# Nanobody design against a cold shock domain

The target is a cold shock domain-containing protein from a Deltaproteobacteria bacterium.

Target sequence: MPAGPKSKGKIKKMVRDRGFGFIRGDDGKEVFFHRSGLNAGEYDVLNEGDIVEYIVQEGPRGARAEHVRHATAESATA

Starting nanobody, numbered sequentially: QVQLQESGGGLVQPGGSLRLSCAASGTDDFEIFSGWYRQAPGKERELVASIIIDGDTNYAESVEGRFTISRDNVKNTLYLQMNSLKPEDTAMYYCRDLFSGSWGQGTQVTVSS

Computed backbone of the complex, before any changes:
């Protein structure tokens, strides 16, 4: 996983033609993400309902999710 | 720049209703992610409700079933319908454009007999 604390949540919504989405974190917070914060090809394999891991990055506009990746493939027992 | 103007606050009796409005200007992206926060005296600002681009909503446990967030994309306006108001709902209510991080000025809601 990337440096910094990882978070886990479920993809709530994706707007593929605009390249962004929203995650409902396990902490109950919704976090915005954009394809530019992911590795090449990773946005295209994500789907609504997927369990993901991500890093929350704080900025002047608030929190954004980066490095969004499937949790079920990497860290979950599913 | 993004400007958010709240209205609709006031004094209301317990059990009453209010409808807050937040008119947004200076942004084409208000529909992406927006919400209402509140701050009671001596407390930190907390999320009350949010709505994302497809219309899906999220509510704080303390208001679920009593408050309804909605949006009019033609008017670029966010609403919060507050029913069954309780004294603990007394707070300054803030509109937020969660895409840009911008805040409104706030509107006071006071629930008192």
């Amino acid at each position: 996983m990337p440096a910094g604390p990882k978070s886990k949540g479920k993809i709530k919504k994706m707007v593929r033609d605009r390249g962004f989405g929203f995650i409902r974190g396990d902490d109950g917070k919704e976090v915005f993400f954009h394809r530019s914060g992911l590795n090449a090809g990773e946005y295209d394999v994500l789907n609504e309902g997927d369990i993901v891991e991500y890093i929350v990055q704080e900025g002047p506009r608030g929190a954004r999710a980066e490095h969004v990746r499937h949790a079920t493939a990497e860290s979950a027992t599913a | 720049q993004v400007q958010l103007q709240e209205s609709g606050g006031g004094l209301v009796q317990p059990g009453g209703s209010l409808r807050l409005s937040c008119a947004a200007s200076g942004t084409d992206d208000f529909e992406i992610f927006s919400g209402w926060y509140r701050q009671a005296p001596g407390k930190e600002r907390e999320l009350v409700a949010s709505i994302i681009i497809d219309g899906d909503t999220n509510y704080a446990e303390s208001v679920e079933g009593r408050f309804t967030i909605s949006r009019d994309n033609v008017k670029n306006t966010l609403y919060l319908q507050m029913n069954s108001l309780k004294p603990e709902d007394t707070a300054m209510y803030y509109c937020r454009d969660l895409f840009s991080g911008s805040w409104g000025q706030g509107t006071q809601v006071t629930v008192s007999s």

All structures and binding effects described here are computed predictions, not measurements.

## 1. Positions 33, 99 and 100

The binder takes leucine in place of Phe33 (CDR1), tyrosine in place of Phe99 and threonine in place of Ser100 (both CDR3). The starting design, the initial reference, has no reliable pose from which to read contacts. Predicted affinity decreases. The mutant also lacks a dependable pose, leaving the loss unexplained.

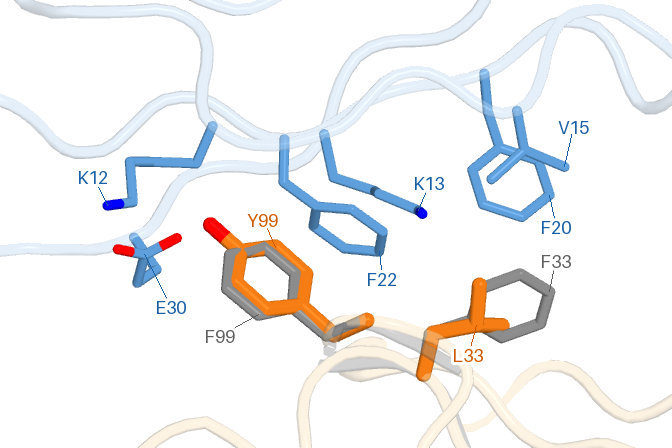
Binder replacements Leu33 and Tyr99 near target Phe20, Phe22 and Glu30, with the old binder overlaid on the new pose (old side chains gray, new orange, target residues blue). The close-ups each come from a single predicted structure, whose polar contacts are dashed; only those that persist from model to model count as bonds in the text.

## 2. Positions 33, 52 and 54

Leucine in place of Phe33 comes with two CDR2 replacements, arginine in place of Ile52 and asparagine in place of Asp54. The mutant is predicted to bind more weakly. Neither design docks convincingly, so contacts offer no reason.

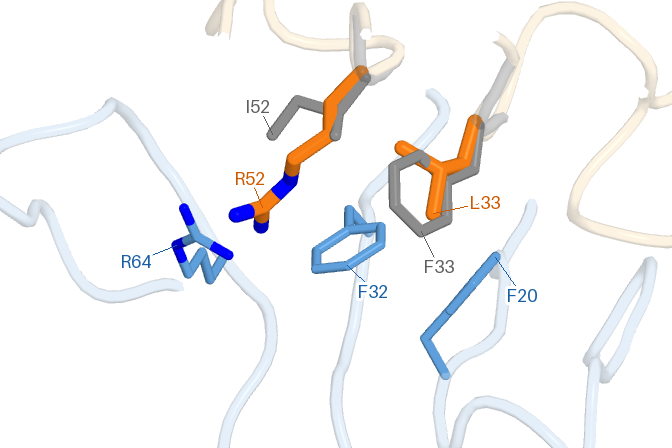
Arg52 and Leu33 near target Phe20, Phe32 and Arg64, with the old binder overlaid on the new pose.

## 3. Position 99

Tyrosine in place of Phe99, whose contacts are undefined, adds a hydroxyl to the ring. Predicted affinity is essentially unchanged. Tyr99 rests against target Phe32, but the replacement is not kept.

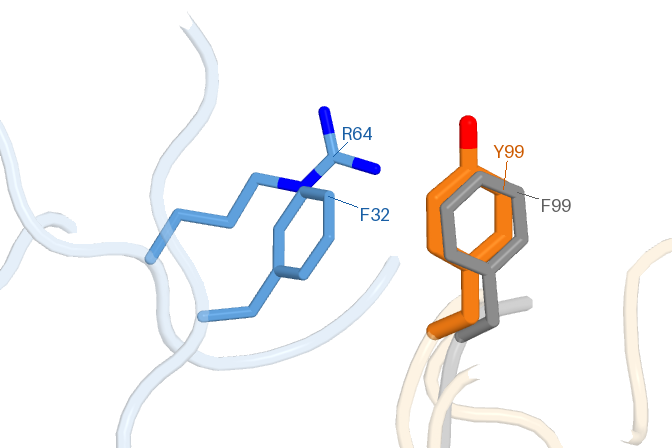
Tyrosine at 99, with target Phe32 and Arg64.

## 4. Position 57

Leucine in place of Thr57 makes a CDR2 residue with no established partner more hydrophobic. This is computed to be unfavorable. The pose remains uncertain and suggests no cause.

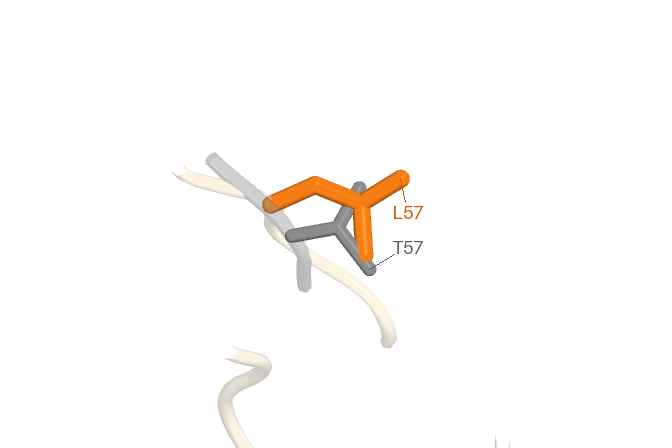
Leucine at 57, with no target residue close enough to draw.

## 5. Position 33

Tryptophan in place of Phe33 enlarges an aromatic side chain with no assigned contacts. The modelled interface improves, and this mutant becomes the reference. Trp33 lies on target strand residues Phe22, Val31 and Phe32. Its broad indole probably covers this hydrophobic patch well enough to settle the pose.

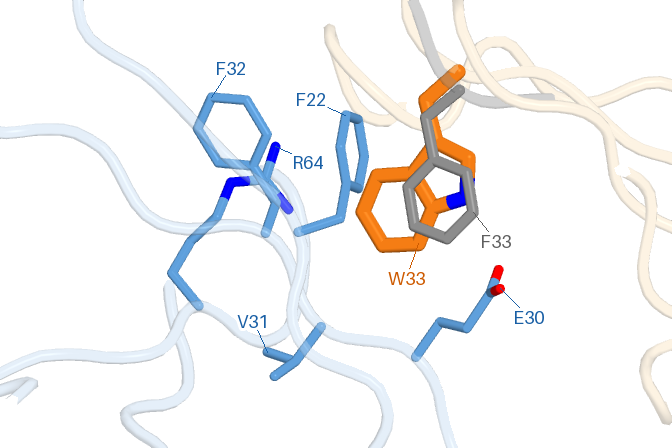
Tryptophan at 33, with target Phe22, Glu30, Val31, Phe32 and Arg64.

## 6. Position 32

This mutant has proline in place of Ile32, a CDR1 residue that leans on target Arg18 and Phe20. Predicted affinity decreases sharply. No reliable pose survives. Proline may both remove hydrophobic contact and distort the backbone next to Trp33.

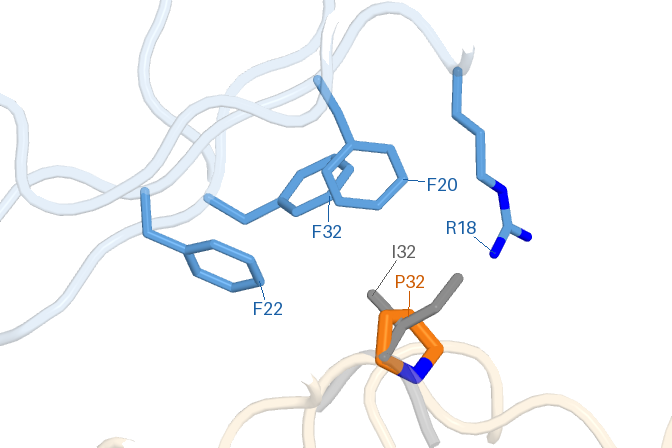
Proline at 32, overlaid on the earlier pose, with target Arg18, Phe20, Phe22 and Phe32.

## 7. Positions 53, 56 and 98

The binder receives tyrosine in place of Ile53, glutamate in place of Asp56 and serine in place of Leu98. In the reference, Ile53 contacts target Phe20, Asp56 forms a salt bridge with target Lys12, and Leu98 makes a backbone hydrogen bond to target Arg64. The combination is predicted to be very harmful. Docking becomes uncertain. Tyrosine may crowd Phe20, but the three effects cannot be separated.

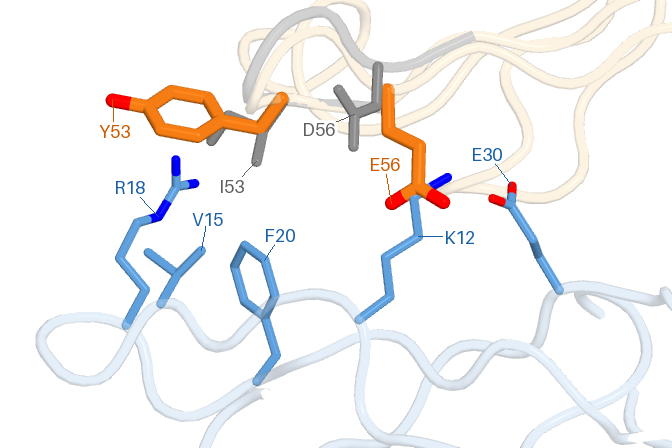
Tyr53 and Glu56, overlaid on the earlier pose, near target Lys12, Phe20 and Glu30.

## 8. Position 99

Tyrosine in place of Phe99 returns, now alongside Trp33. Here Phe99 sits against target Phe32 and makes a backbone hydrogen bond to target Arg64. The mutant is predicted to bind more tightly and becomes the reference. Tyr99 keeps both contacts, while binder Asp29 gains a salt bridge to target Arg18. The hydroxyl has no evident partner, so the benefit may come from a small shift in the pose that Trp33 provides.

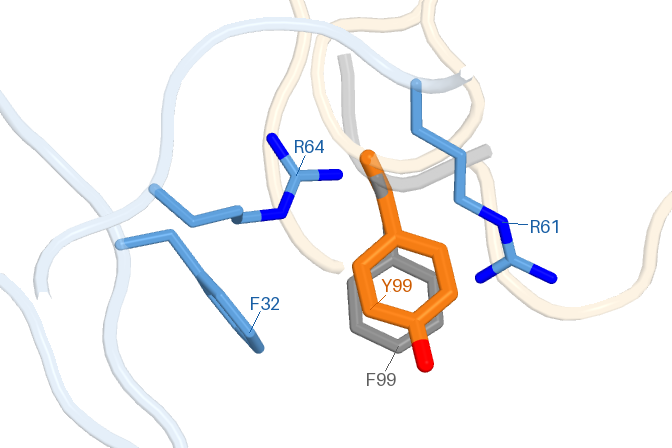
Tyrosine at 99, with target Phe32, Arg61 and Arg64.

## 9. Positions 52, 98 and 100

The replacements are serine in place of Ile52, aspartate in place of Leu98 and alanine in place of Ser100. Ile52 nestles against target Lys13 and Phe22, Leu98 has its backbone bond to Arg64, and Ser100 grazes target Arg61 and Arg64. The modelled interface deteriorates badly, leaving no trustworthy pose. Lost hydrophobic bulk at 52 is one plausible cause, though it is not isolated.

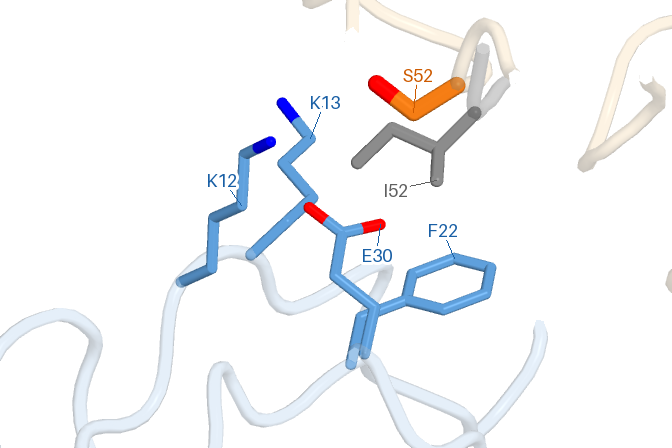
Serine at 52, with target Lys12, Lys13, Phe22 and Glu30.

## 10. Position 52

Valine in place of Ile52 trims one carbon from the side chain touching target Lys13 and Phe22. This is computed to be strongly unfavorable. The binder no longer docks reliably, suggesting that this site needs isoleucine's full reach.

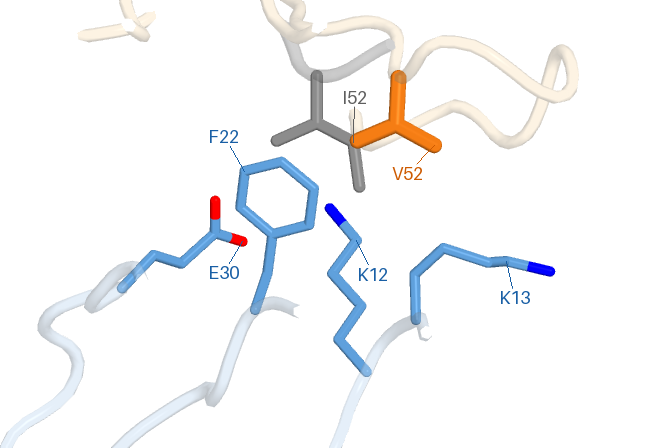
Valine at 52, with target Lys12, Lys13, Phe22 and Glu30.

## 11. Position 31

Tyrosine in place of Glu31 removes a CDR1 charge that pairs with target Arg18. The replacement is predicted to be harmless but no help, and is not kept. Tyr31 only brushes Arg18. The salt bridge seems dispensable, perhaps because binder Asp29 can pair with the same arginine.

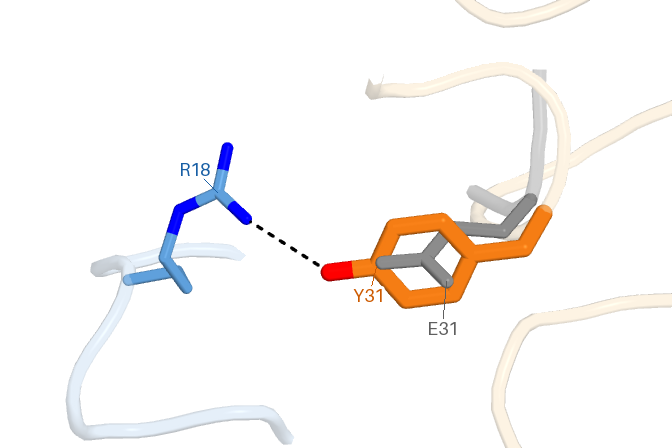
Tyrosine at 31, with target Arg18.

## 12. Position 98

The binder carries glutamine in place of Leu98, whose link to target Arg64 is a backbone hydrogen bond. Predicted affinity decreases. Gln98 loses that bond and only skims target Arg61. Binder Asp29 also loses its salt bridge to Arg18, and Asp56 its contact with Lys12, which suggests that the whole binder shifts.

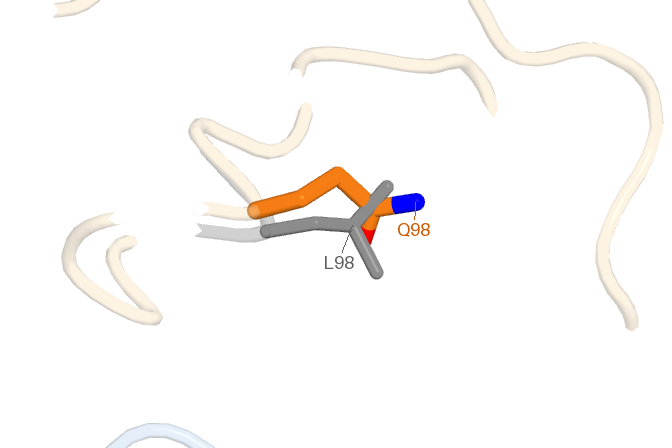
Glutamine at 98, with no target residue close enough to draw.

## 13. Positions 32, 33 and 101

This mutant has tyrosine in place of both Ile32 and Trp33, and aspartate in place of Gly101. Ile32 touches target Phe20, Trp33 covers target Phe22 and Phe32, and Gly101 in CDR3 just reaches target Arg61. It is predicted to bind far more weakly, with no dependable pose. Reshaping adjacent contacts on the aromatic patch probably matters, although Asp101 may contribute.

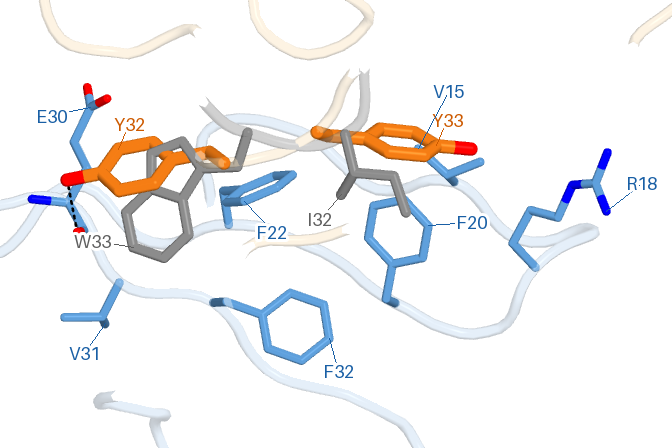
Tyrosines at 32 and 33, near target Phe20, Phe22 and Phe32.

## 14. Positions 56, 58 and 98

Glutamine in place of Asp56 joins serine in place of Asn58 and arginine in place of Leu98. Asp56 rests on target Lys12, Asn58 lightly touches target Arg24, Gly28 and Glu30, and Leu98 bonds to Arg64 through the backbone. Predicted affinity increases greatly, and all three replacements enter the reference.

Arg98 keeps the backbone bond and adds a salt bridge to target Glu30, which also gains a hydrogen bond from Trp33. Gln56 stays on Lys12, and Ser58 just grazes Glu30. Better pairing of Glu30 is a likely reason, but this mutant cannot apportion the credit.

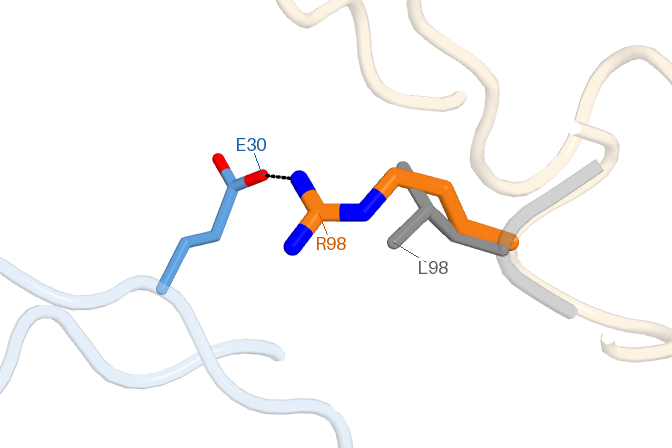
Arginine at 98, with target Glu30.

## 15. Position 33

Leucine in place of Trp33 swaps out the ring that contacts target Phe22, Val31 and Phe32 and hydrogen-bonds to Glu30. The modelled interface deteriorates severely, and the pose becomes unreliable. Leucine lacks both the flat surface and the NH donor, so hydrophobicity alone appears insufficient.

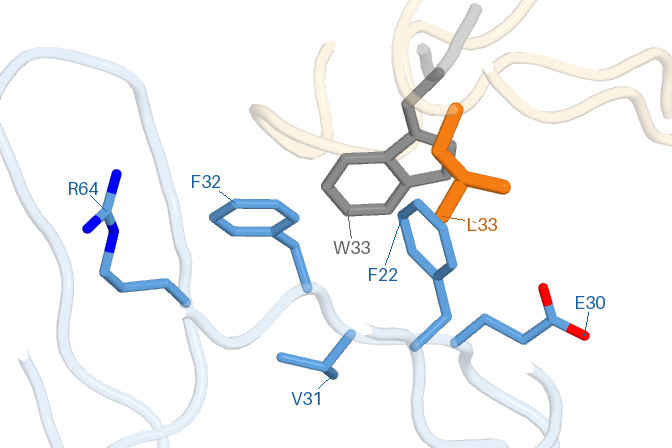
Leucine at 33, with target Phe22, Glu30, Val31, Phe32 and Arg64.

## 16. Position 56

Aspartate in place of Gln56 restores the original residue beside target Lys12. The reversal is computed to be unfavorable, so glutamine contributes in this background. Asp56 still touches Lys12 but forms no salt bridge. The contacts do not explain the difference, though an unpaired charge may be costly.

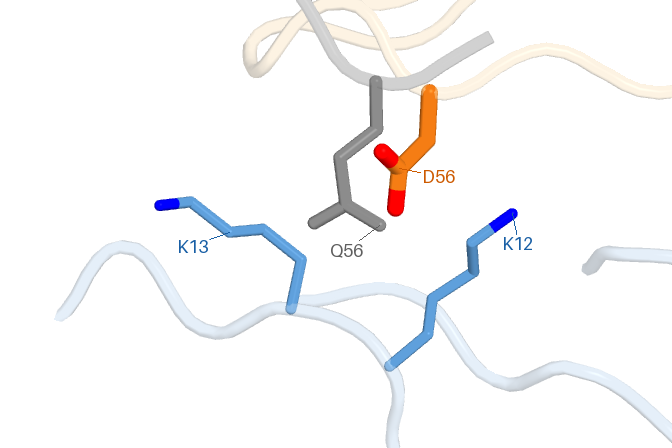
Aspartate at 56, with target Lys12 and Lys13.

## 17. Position 53

Methionine in place of Ile53 puts a longer, unbranched side chain where isoleucine meets target Phe20. Predicted affinity decreases steeply, and docking becomes uncertain. The site probably prefers a compact, branched shape, which would also fit the result with tyrosine in mutant 7.

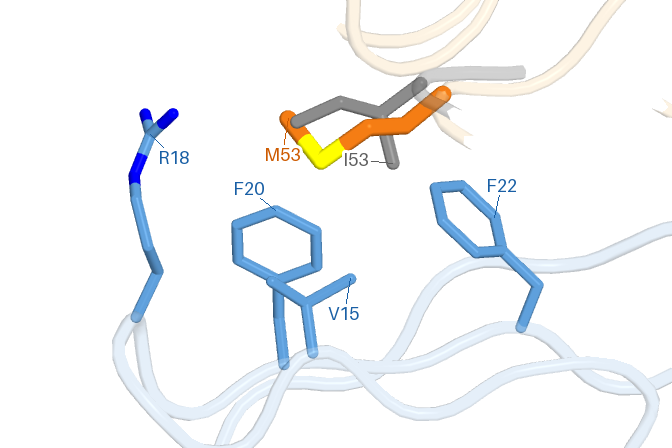
Methionine at 53, with target Val15, Arg18, Phe20 and Phe22.

## What this target wants from a binder

The best design is mutant 14, which carries Trp33, Gln56, Ser58, Arg98 and Tyr99. It is predicted to bind much more tightly than the starting nanobody, with moderate confidence in its interface.

Final sequence: QVQLQESGGGLVQPGGSLRLSCAASGTDDFEIWSGWYRQAPGKERELVASIIIDGQTSYAESVEGRFTISRDNVKNTLYLQMNSLKPEDTAMYYCRDRYSGSWGQGTQVTVSS

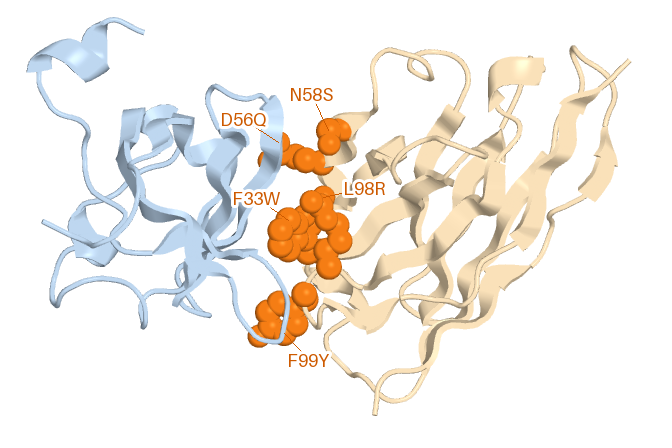
The final complex, with the target pale blue, the binder pale orange and side chains that differ from the start as orange spheres.

The predictions favor close coverage of the target's aromatic strand residues. Binder Trp33 spans Phe22 and Phe32, Tyr99 adds a ring against Phe32, Ile32 and Ile53 meet Phe20, and Ile52 fits against Phe22 and Lys13.

Around this core, the models favor polar partners for target Glu30, supplied by binder Arg98, Trp33 and Ser50, along with backbone hydrogen bonds from positions 98 and 99 to target Arg64. Neutral glutamine is preferred to aspartate at 56. Binder Asp54 pairs with target Lys13, and Asp29 and Glu31 with target Arg18, although Glu31 appears replaceable.

The predictions argue against a smaller side chain at 33, proline at 32 and glutamine at 98. They also discourage reshaping Ile52 or Ile53, where even conservative replacements cost the modelled pose.